# Editing a minibinder against a bacterial DUF7768 domain-containing protein

Target sequence: MKIAYIAHPISGDVEGNIKKIIVIVRLINLTEENVVPFVPYLADLYALNDNDPKERARGIKNDITLFINGAIDELRLYGSTISEGMTNEINLARSLNIPIVPMTIETKLELKEMLL

Starting binder, a 66-residue minibinder: SNLLHARRPISAEQVPDVEDFMNDMLYKAEKKAADNGSDDAADAAAFLERAFKEMLRELRERARRQ

Predicted complex (target, then binder):
């Protein structure tokens, strides 16, 4: 069993991006027998106001705490671009030697440019 | 082992790399706060700084015990 942290763009269209993340989690559960989708920031997206700097900072602290202390086997990149938030998760994964797996052509191309 | 209860092992060599990541995030947060000029943004950056210092302290202790 592998634990896959699901990274996806959030800002700009929080509600729409949450719906896309739910579809991704559904597809993993239905089609990847040995993968556990891990979305530790999901509850905070509903509970916290991302436009409030203090609430956003608390969400960041919570996510990094769970990222560092979680048994994450890989960071998966979804969506049509690598956002600022995903860049932070990529950099954290690199510091922890966690494999980074782009799941879309767009993230694969952008990740390749970042690792130059 | 039970992966849901396991903590990621952290080597002493990884702690500086995590610290570099946190310093970069903090630099960006502090720059955004300075550019925005708001007290709330400055408070948020200060909150992250305290959180990262505590996390690094815990990571160093964990690395020593492993």
């Amino acid at each position: 069993m592998k634990i896959a942290y699901i990274a996806h763009p959030i800002s700009g269209d929080v509600e729409g991006n949450i719906k896309k993340i739910i579809v991704i989690v559904r597809l993993i559960n239905l089609t990847e027998e040995n993968v556990v989708p891990f979305v530790p920031y999901l509850a905070d997206l509903y509970a916290l106001n991302d436009n409030d700097p203090k609430e956003r900072a608390r969400g960041i602290k919570n996510d990094i705490t769970l990222f560092i202390n979680g048994a994450i086997d890989e960071l998966r990149l979804y969506g049509s671009t690598i956002s600022e938030g995903m860049t932070n998760e990529i950099n954290l994964a690199r510091s922890l030697n966690i494999p980074i797996v782009p799941m879309t052509i767009e993230t694969k191309l952008e990740l390749k440019e970042m690792l130059l | 082992s039970n992966l849901l209860h396991a903590r990621r092992p952290i080597s002493a060599e990884q702690v500086p790399d995590v610290e570099d990541f946190m310093n970069d995030m903090l630099y960006k947060a502090e720059k955004k706060a300075a550019d925005n000029g708001s007290d709330d943004a400055a408070d948020a950056a200060a909150f992250l700084e305290r959180a990262f210092k505590e996390m690094l302290r815990e990571l160093r202790e964990r690395a020593r015990r492993q």

All structures and binding effects described here are computed predictions, not measurements.

## 1. Mutant A41Y

The takeaway for A41Y is that predicted binding improves. Ala41, in the binder's second helix, only grazes the target's Pro53, whereas Tyr41 packs against it. Aromatic rings sit well on proline rings, which probably explains the gain. The binder's Asp40 also settles against Pro53 and its Val18 reaches the target's Ser95, although its Lys32 loses a salt bridge to the target's Glu84. This mutant becomes the parent, the best design so far and the basis for further edits.

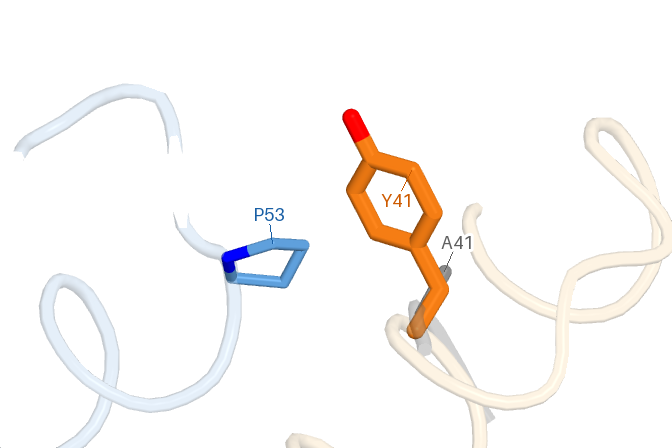
A41Y beside the target's Pro53, with the old side chain in gray, the new one in orange and target residues in blue. Throughout, dashed lines are the polar contacts of just the one model drawn; some don't hold up in repeat predictions, and the text doesn't count them.

## 2. Mutant V18D

V18D is expected to weaken binding greatly. In the parent, Val18 in the first helix lies against the target's Ser95 and Leu96. The mutant cannot be placed on the target with confidence, so its contacts are unknown. A likely cause is that aspartate replaces a nonpolar surface with a charge that is costly to bury beside leucine. Val18 stays.

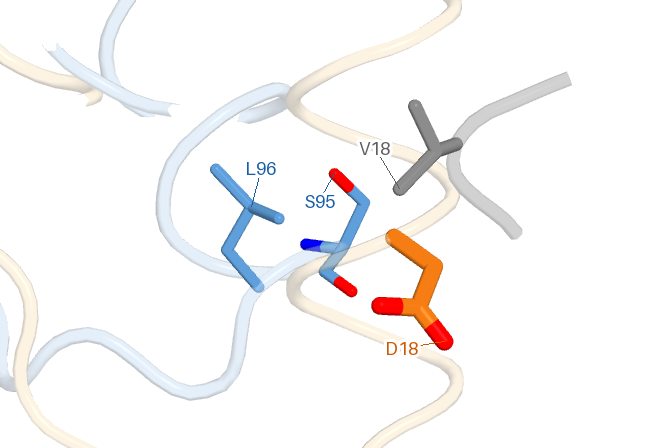
V18D laid onto the parent's pose, with the target's Ser95 and Leu96.

## 3. Mutant V18D, K28Y

The binder is altered by V18D and K28Y, and its predicted grip on the target is greatly loosened. Again no reliable binding arrangement emerges. Lys28, further along the first helix, only skims the target's Asn88 in the parent. Since V18D fares very badly by itself, all we learn about Tyr28 is that it does not make up for that edit. Neither is kept.

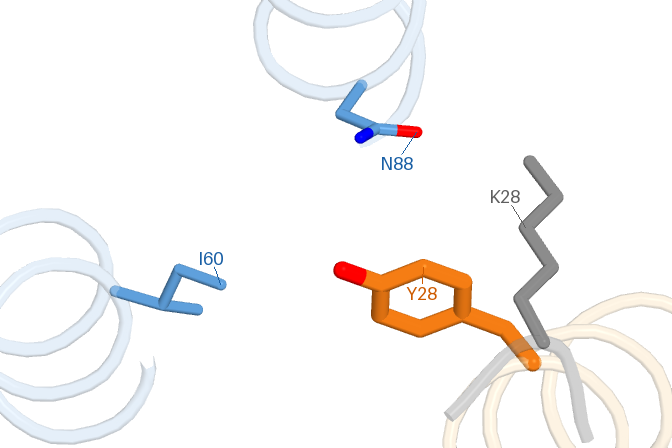
K28Y laid onto the parent's pose, with the target's Ile60 and Asn88.

## 4. Mutant R8G, M22P

With R8G and M22P, the binder is predicted to bind far more weakly than the parent. Its position on the target becomes uncertain. Arg8, in the binder's opening loop, normally hydrogen-bonds to the backbone of the target's Ile72 and rests on Ile98, and glycine has no side chain for either job. Met22 makes only glancing contact with the target's Ile64 and Ile68, but a proline there probably distorts the first helix. Either edit could be responsible, and both are discarded.

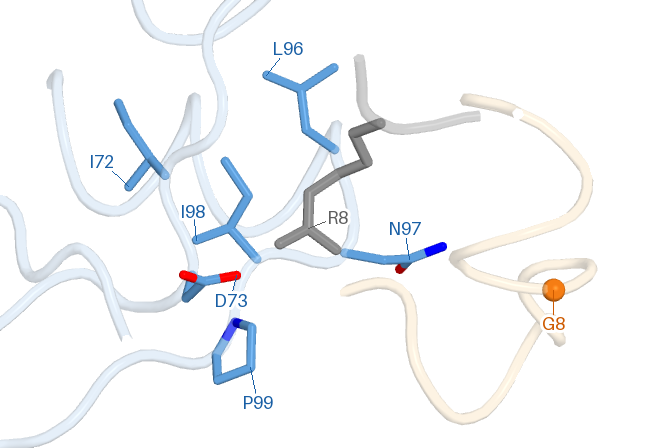
R8G laid onto the parent's pose, with target residues including Ile72, Asp73 and Ile98.

## 5. Mutant I10W, K28L

Once I10W and K28L are made, the modelled interaction with the target is undermined. In the opening loop, Trp10 packs against the target's Leu96, which Ile10 hardly reaches, and the binder's Gln14 packs there too. However, the binder's Arg8 leaves the target's Ile98, its Asp40 leaves Pro53, and Leu28 has no lasting contact in place of the lysine's light touch on Asn88. The bulky tryptophan may displace the loop, but the two edits cannot be separated. The parent is retained.

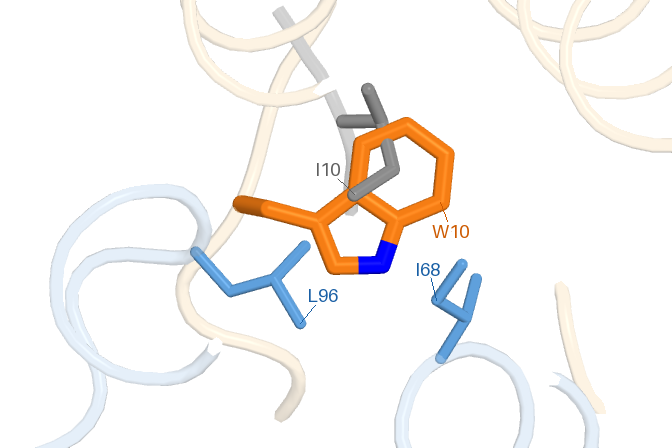
I10W with the target's Ile68 and Leu96.

## 6. Mutant V18A, A51Q

The V18A, A51Q mutant's predicted grip is far looser than the parent's. Ala18 loses the valine's contact with the target's Leu96 and only brushes Ser95. In the second helix, Gln51 lies against the target's Lys61 just as Ala51 does, while the binder's Met25 loses the target's Ile64. Together with V18D, this suggests that position 18 needs enough nonpolar bulk to reach Leu96, though crowding by Gln51 may contribute. Both edits are dropped.

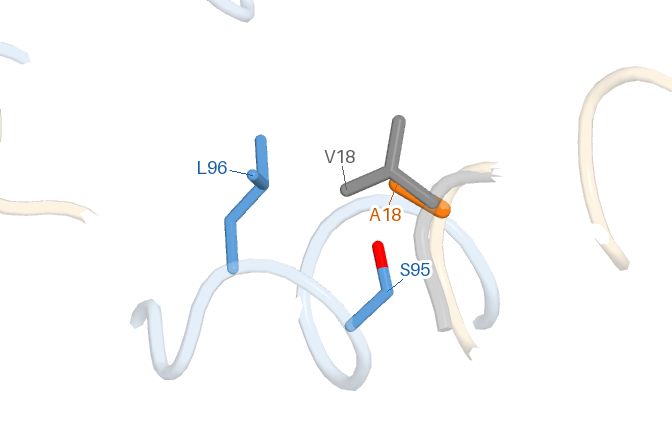
V18A with the target's Ser95 and Leu96.

## 7. Mutant M22L, D43E

For M22L with D43E, the prediction is that binding improves. Leu22 packs against the target's Ile64, which Met22 only grazes, and the binder's Met25 gives up its own contact there. In the second helix, Asp43 touches the target's Lys54 in the starting design but has no stable contact in the parent. The longer Glu43 lies along that lysine and forms a salt bridge with it. The binder's Lys28 also gains a hydrogen bond to the target's Asn88.

Both edits make chemical sense, pairing nonpolar side chains in one place and opposite charges in the other, but neither is tested alone. This mutant, which also carries A41Y, becomes the parent.

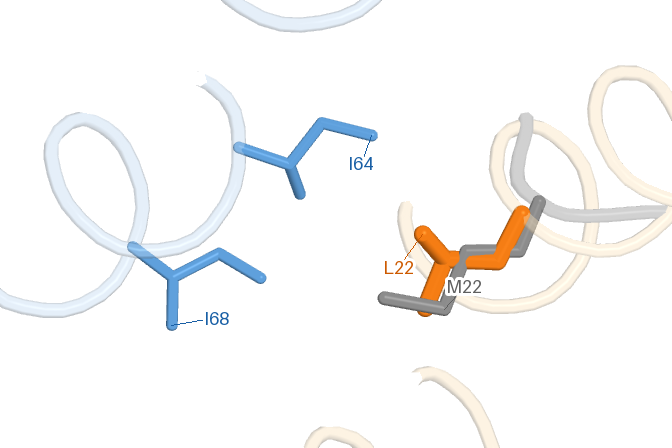
M22L with the target's Ile64 and Ile68.

## 8. Mutant N2Q

N2Q is expected to leave binding about as it is. Position 2 lies near the start of the binder's opening loop, and neither amide side chain keeps hold of the target. The binder's Arg7 picks up contact with the target's Asn69, to no evident benefit. The parent keeps Asn2.

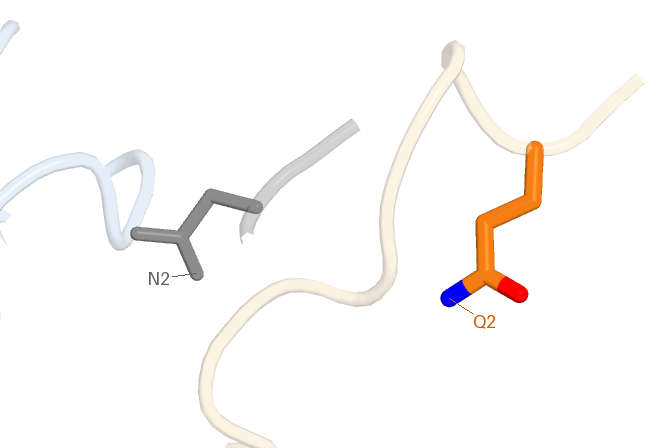
N2Q with the parent laid onto the mutant's pose, and no target residue near enough to draw.

## 9. Mutant D17R, K53S

The binder is altered by D17R and K53S, and its predicted grip stays much as it was. In the first helix, Arg17 rests on the target's Ser95 as Asp17 does, despite the reversed charge. The binder's position 53, in the second helix, has no persistent contact as lysine or serine. The binder shifts on the target, but charge seems to matter little at these positions. The edits are not carried forward.

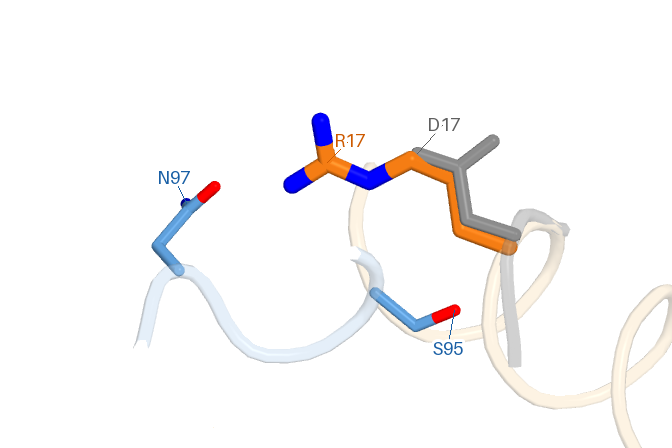
D17R with the target's Ser95 and Asn97.

## 10. Mutant F47H

With F47H, the binder is predicted to bind far more weakly than the parent. Phe47, in the second helix, packs against the target's Ala57, Arg58 and Lys61, and His47 touches the same residues. The only contact lost is the hydrogen bond from the binder's Lys28 to the target's Asn88, so contacts alone hardly explain the size of the effect. Arginine and lysine have long hydrocarbon stems, and a phenyl ring probably covers these and the alanine better than a smaller, more polar imidazole. Phe47 stays.

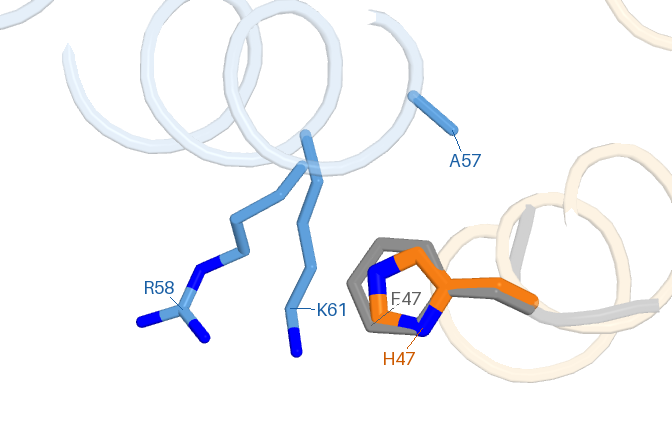
F47H with the target's Ala57, Arg58 and Lys61.

## 11. Mutant R62F

Once R62F is made, the modelled interaction is roughly preserved. Arg62, late in the second helix, hydrogen-bonds to the target's Asn69 and to the backbone of Ile68. Phe62 can form neither bond and finds no steady partner. Meanwhile, the binder's Arg7 gains a salt bridge to the target's Asp73, and its Arg8 slips off Ile98. Either the new bridge compensates or the bonds at this edge are worth little. The parent is unchanged.

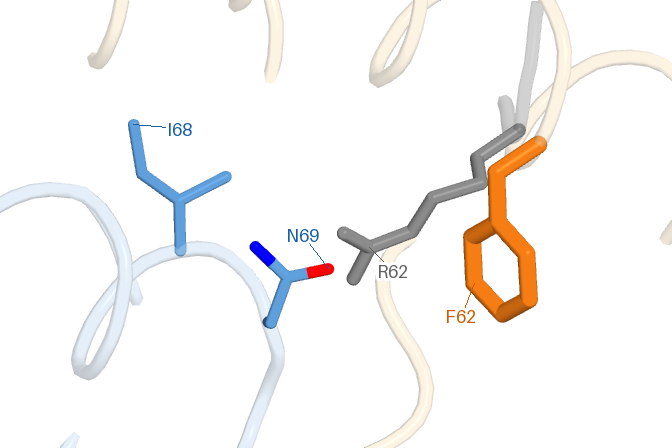
R62F with the target's Ile68 and Asn69.

## 12. Mutant Y41V

The Y41V mutant's predicted grip is looser than the parent's. Val41 still packs on the target's Pro53, but the binder's Asp40 loses the salt bridge it makes to the target's Lys54 in the parent, and its Lys28 loses the bond to Asn88. Tyrosine now outperforms both alanine and valine, which suggests that a broad ring suits Pro53 better than a small aliphatic group. Tyr41 is retained.

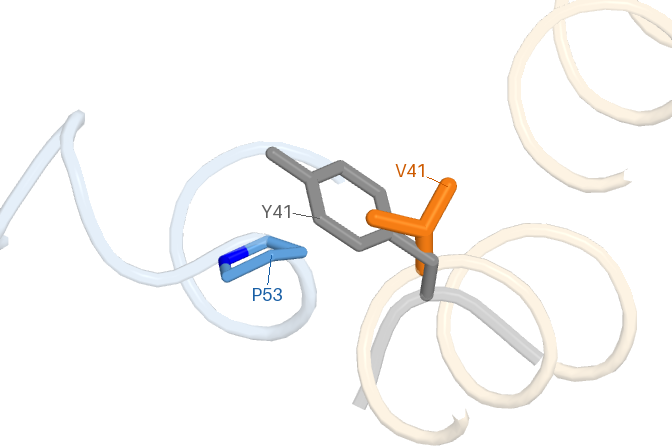
Y41V with the target's Pro53.

## 13. Mutant E43R

The takeaway for E43R is that predicted binding holds about steady. Arg43 makes no lasting contact with the target, so the glutamate's packing and salt bridge with the target's Lys54 disappear, as does the bridge from the binder's Asp40. These charge pairs evidently add little, perhaps because water competes for them. This hints that Leu22 supplies more of the gain in mutant 7, without proving it. The parent keeps Glu43.

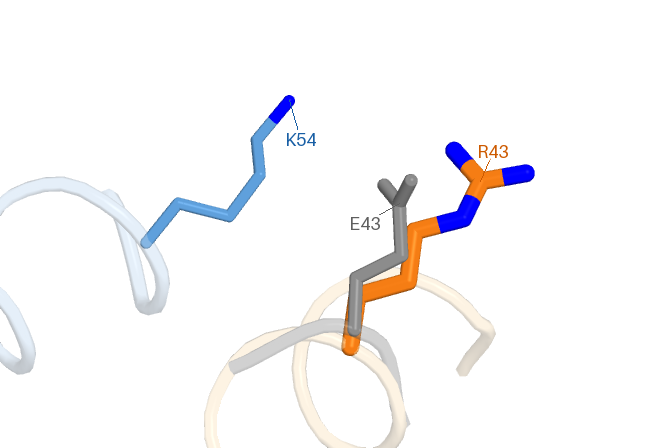
E43R with the target's Lys54.

## 14. Mutant F21E, D40N

F21E with D40N is expected to weaken binding greatly. Phe21, in the first helix, nestles among the target's Ile64, Asn88, Asn91 and Leu92, whereas Glu21 holds only Asn91. The binder's Leu22 also loses Ile64, while its Met25 moves onto that residue and its Asp17 gains a backbone hydrogen bond with the target's Ser95. Asn40 stays on the target's Pro53 but cannot form a salt bridge with Lys54.

Since mutant 13 loses that bridge at no clear cost, the likelier cause is the exchange of a ring for a charge in a partly nonpolar site. Neither edit is kept.

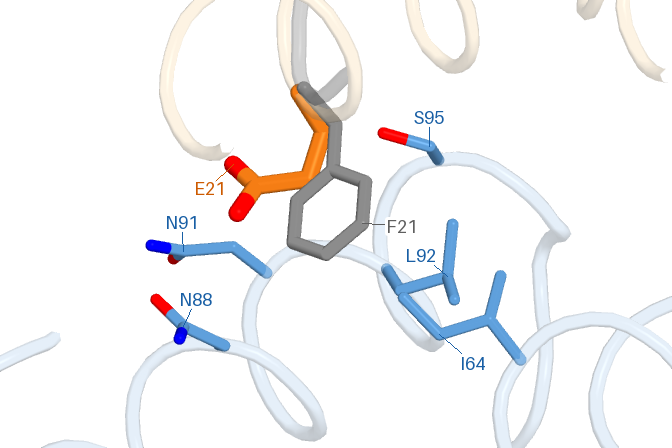
F21E with the target's Ile64, Asn88, Asn91, Leu92 and Ser95.

## 15. Mutant Q14E, D40N

The binder is altered by Q14E and D40N, and its predicted grip is loosened. Gln14, in the first helix, hydrogen-bonds to the backbone of the target's Leu96, while Glu14 bonds to Asn97 instead. This may be because glutamate cannot donate a hydrogen to a backbone carbonyl. Asn40 again keeps the target's Pro53 without the bridge to Lys54.

The binder's Arg8 trades the target's Ile98 for a bond to the Leu96 backbone, and its Asp17 gains a backbone bond with Ser95. The binder's Val18 loses Ser95, and its Lys28 loses Asn88. With two edits and so much rearrangement, the cause remains uncertain. The parent stands.

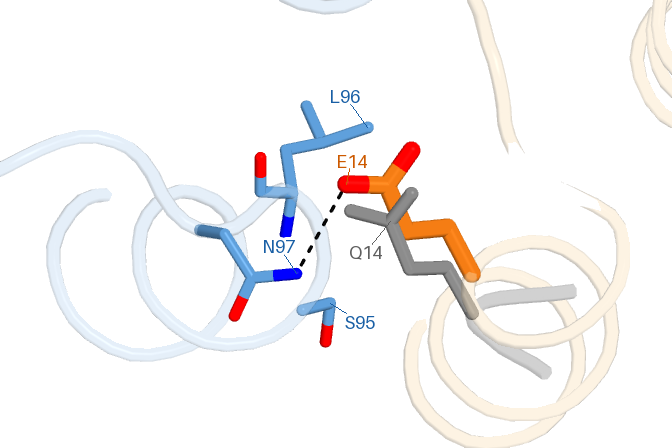
Q14E with the target's Ser95, Leu96 and Asn97.

## 16. Mutant N2L, D17R

With N2L and D17R, the binder is predicted to bind about as strongly as the parent. Leu2, like Asn2, stays clear of the target. Arg17 keeps the contact with the target's Ser95 and adds a hydrogen bond to Asn97, while the binder's Asp40 loses its bridge to the target's Lys54. Positions 2 and 17 again appear tolerant, and the edits are not adopted.

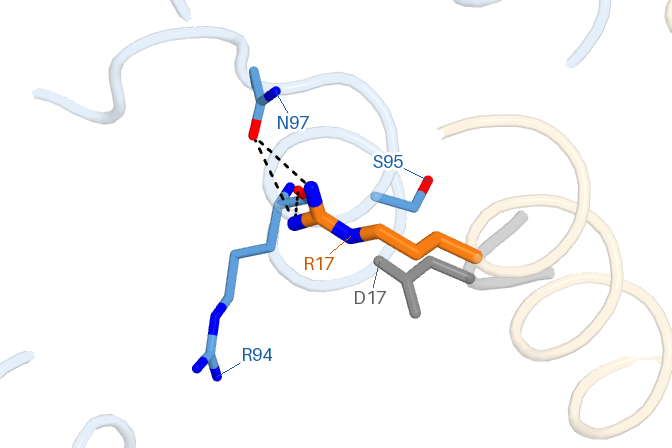
D17R with the target's Arg94, Ser95 and Asn97.

## 17. Mutant F21K, M25Q

Once F21K and M25Q are made, the modelled interaction is severely undermined. No dependable placement on the target is found. Lysine puts a charge where Phe21 meets the target's Ile64 and Leu92, and glutamine makes position 25, a helical turn away and against the target's Asn88, more polar. Mutants with either charge at position 21 fare very badly, which suggests a need for the nonpolar ring, although each carries a second edit. Both edits are discarded.

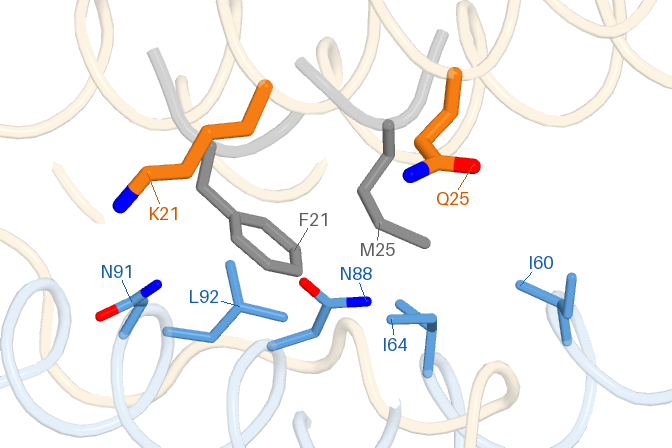
F21K and M25Q laid onto the parent's pose, with the target's Ile60, Ile64, Asn88, Asn91 and Leu92.

## The resulting design

The best design is mutant 7, which carries M22L, A41Y and D43E. It is predicted to bind far better than the starting binder, and its interface is modelled with confidence.

Final sequence: SNLLHARRPISAEQVPDVEDFLNDMLYKAEKKAADNGSDDYAEAAAFLERAFKEMLRELRERARRQ

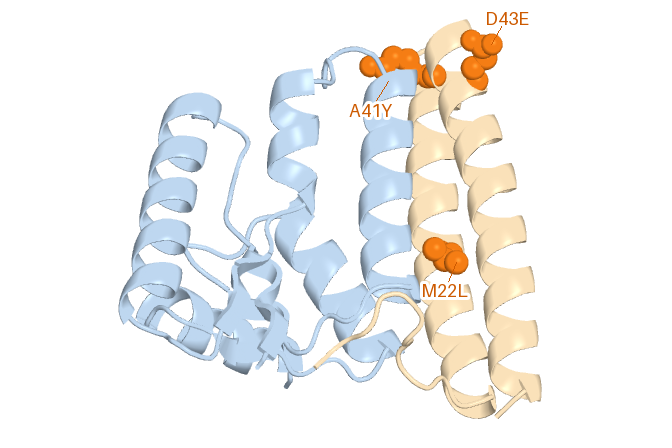
The final complex, with the target in pale blue, the binder in pale orange and the side chains changed by M22L, A41Y and D43E as orange spheres.

## What this target wants from a binder

The predictions favor nonpolar packing from both binder helices. In the first, they favor valine at position 18 against the target's Leu96, phenylalanine at 21 against Ile64 and Leu92, and probably leucine at 22 against Ile64. In the second, they favor tyrosine at 41 on the target's Pro53 and phenylalanine at 47 across Ala57, Arg58 and Lys61. The binder's Leu48, Phe52 and Met55 extend this surface along the target's Ile60, Ile64 and Ile68, but are untested.

The binder's Arg8 and Gln14 bond to the target's backbone and seem worth keeping, though they are changed only in double mutants. Binder positions 2, 17, 43, 53 and 62 accept substitutions with little predicted effect, and salt bridges to the target's Lys54 appear optional.

The predictions disfavor aspartate at binder position 18, histidine at 47, and alanine or valine at 41. On the less direct evidence of double mutants, they also disfavor alanine at 18, either charge at 21 and proline within the first helix.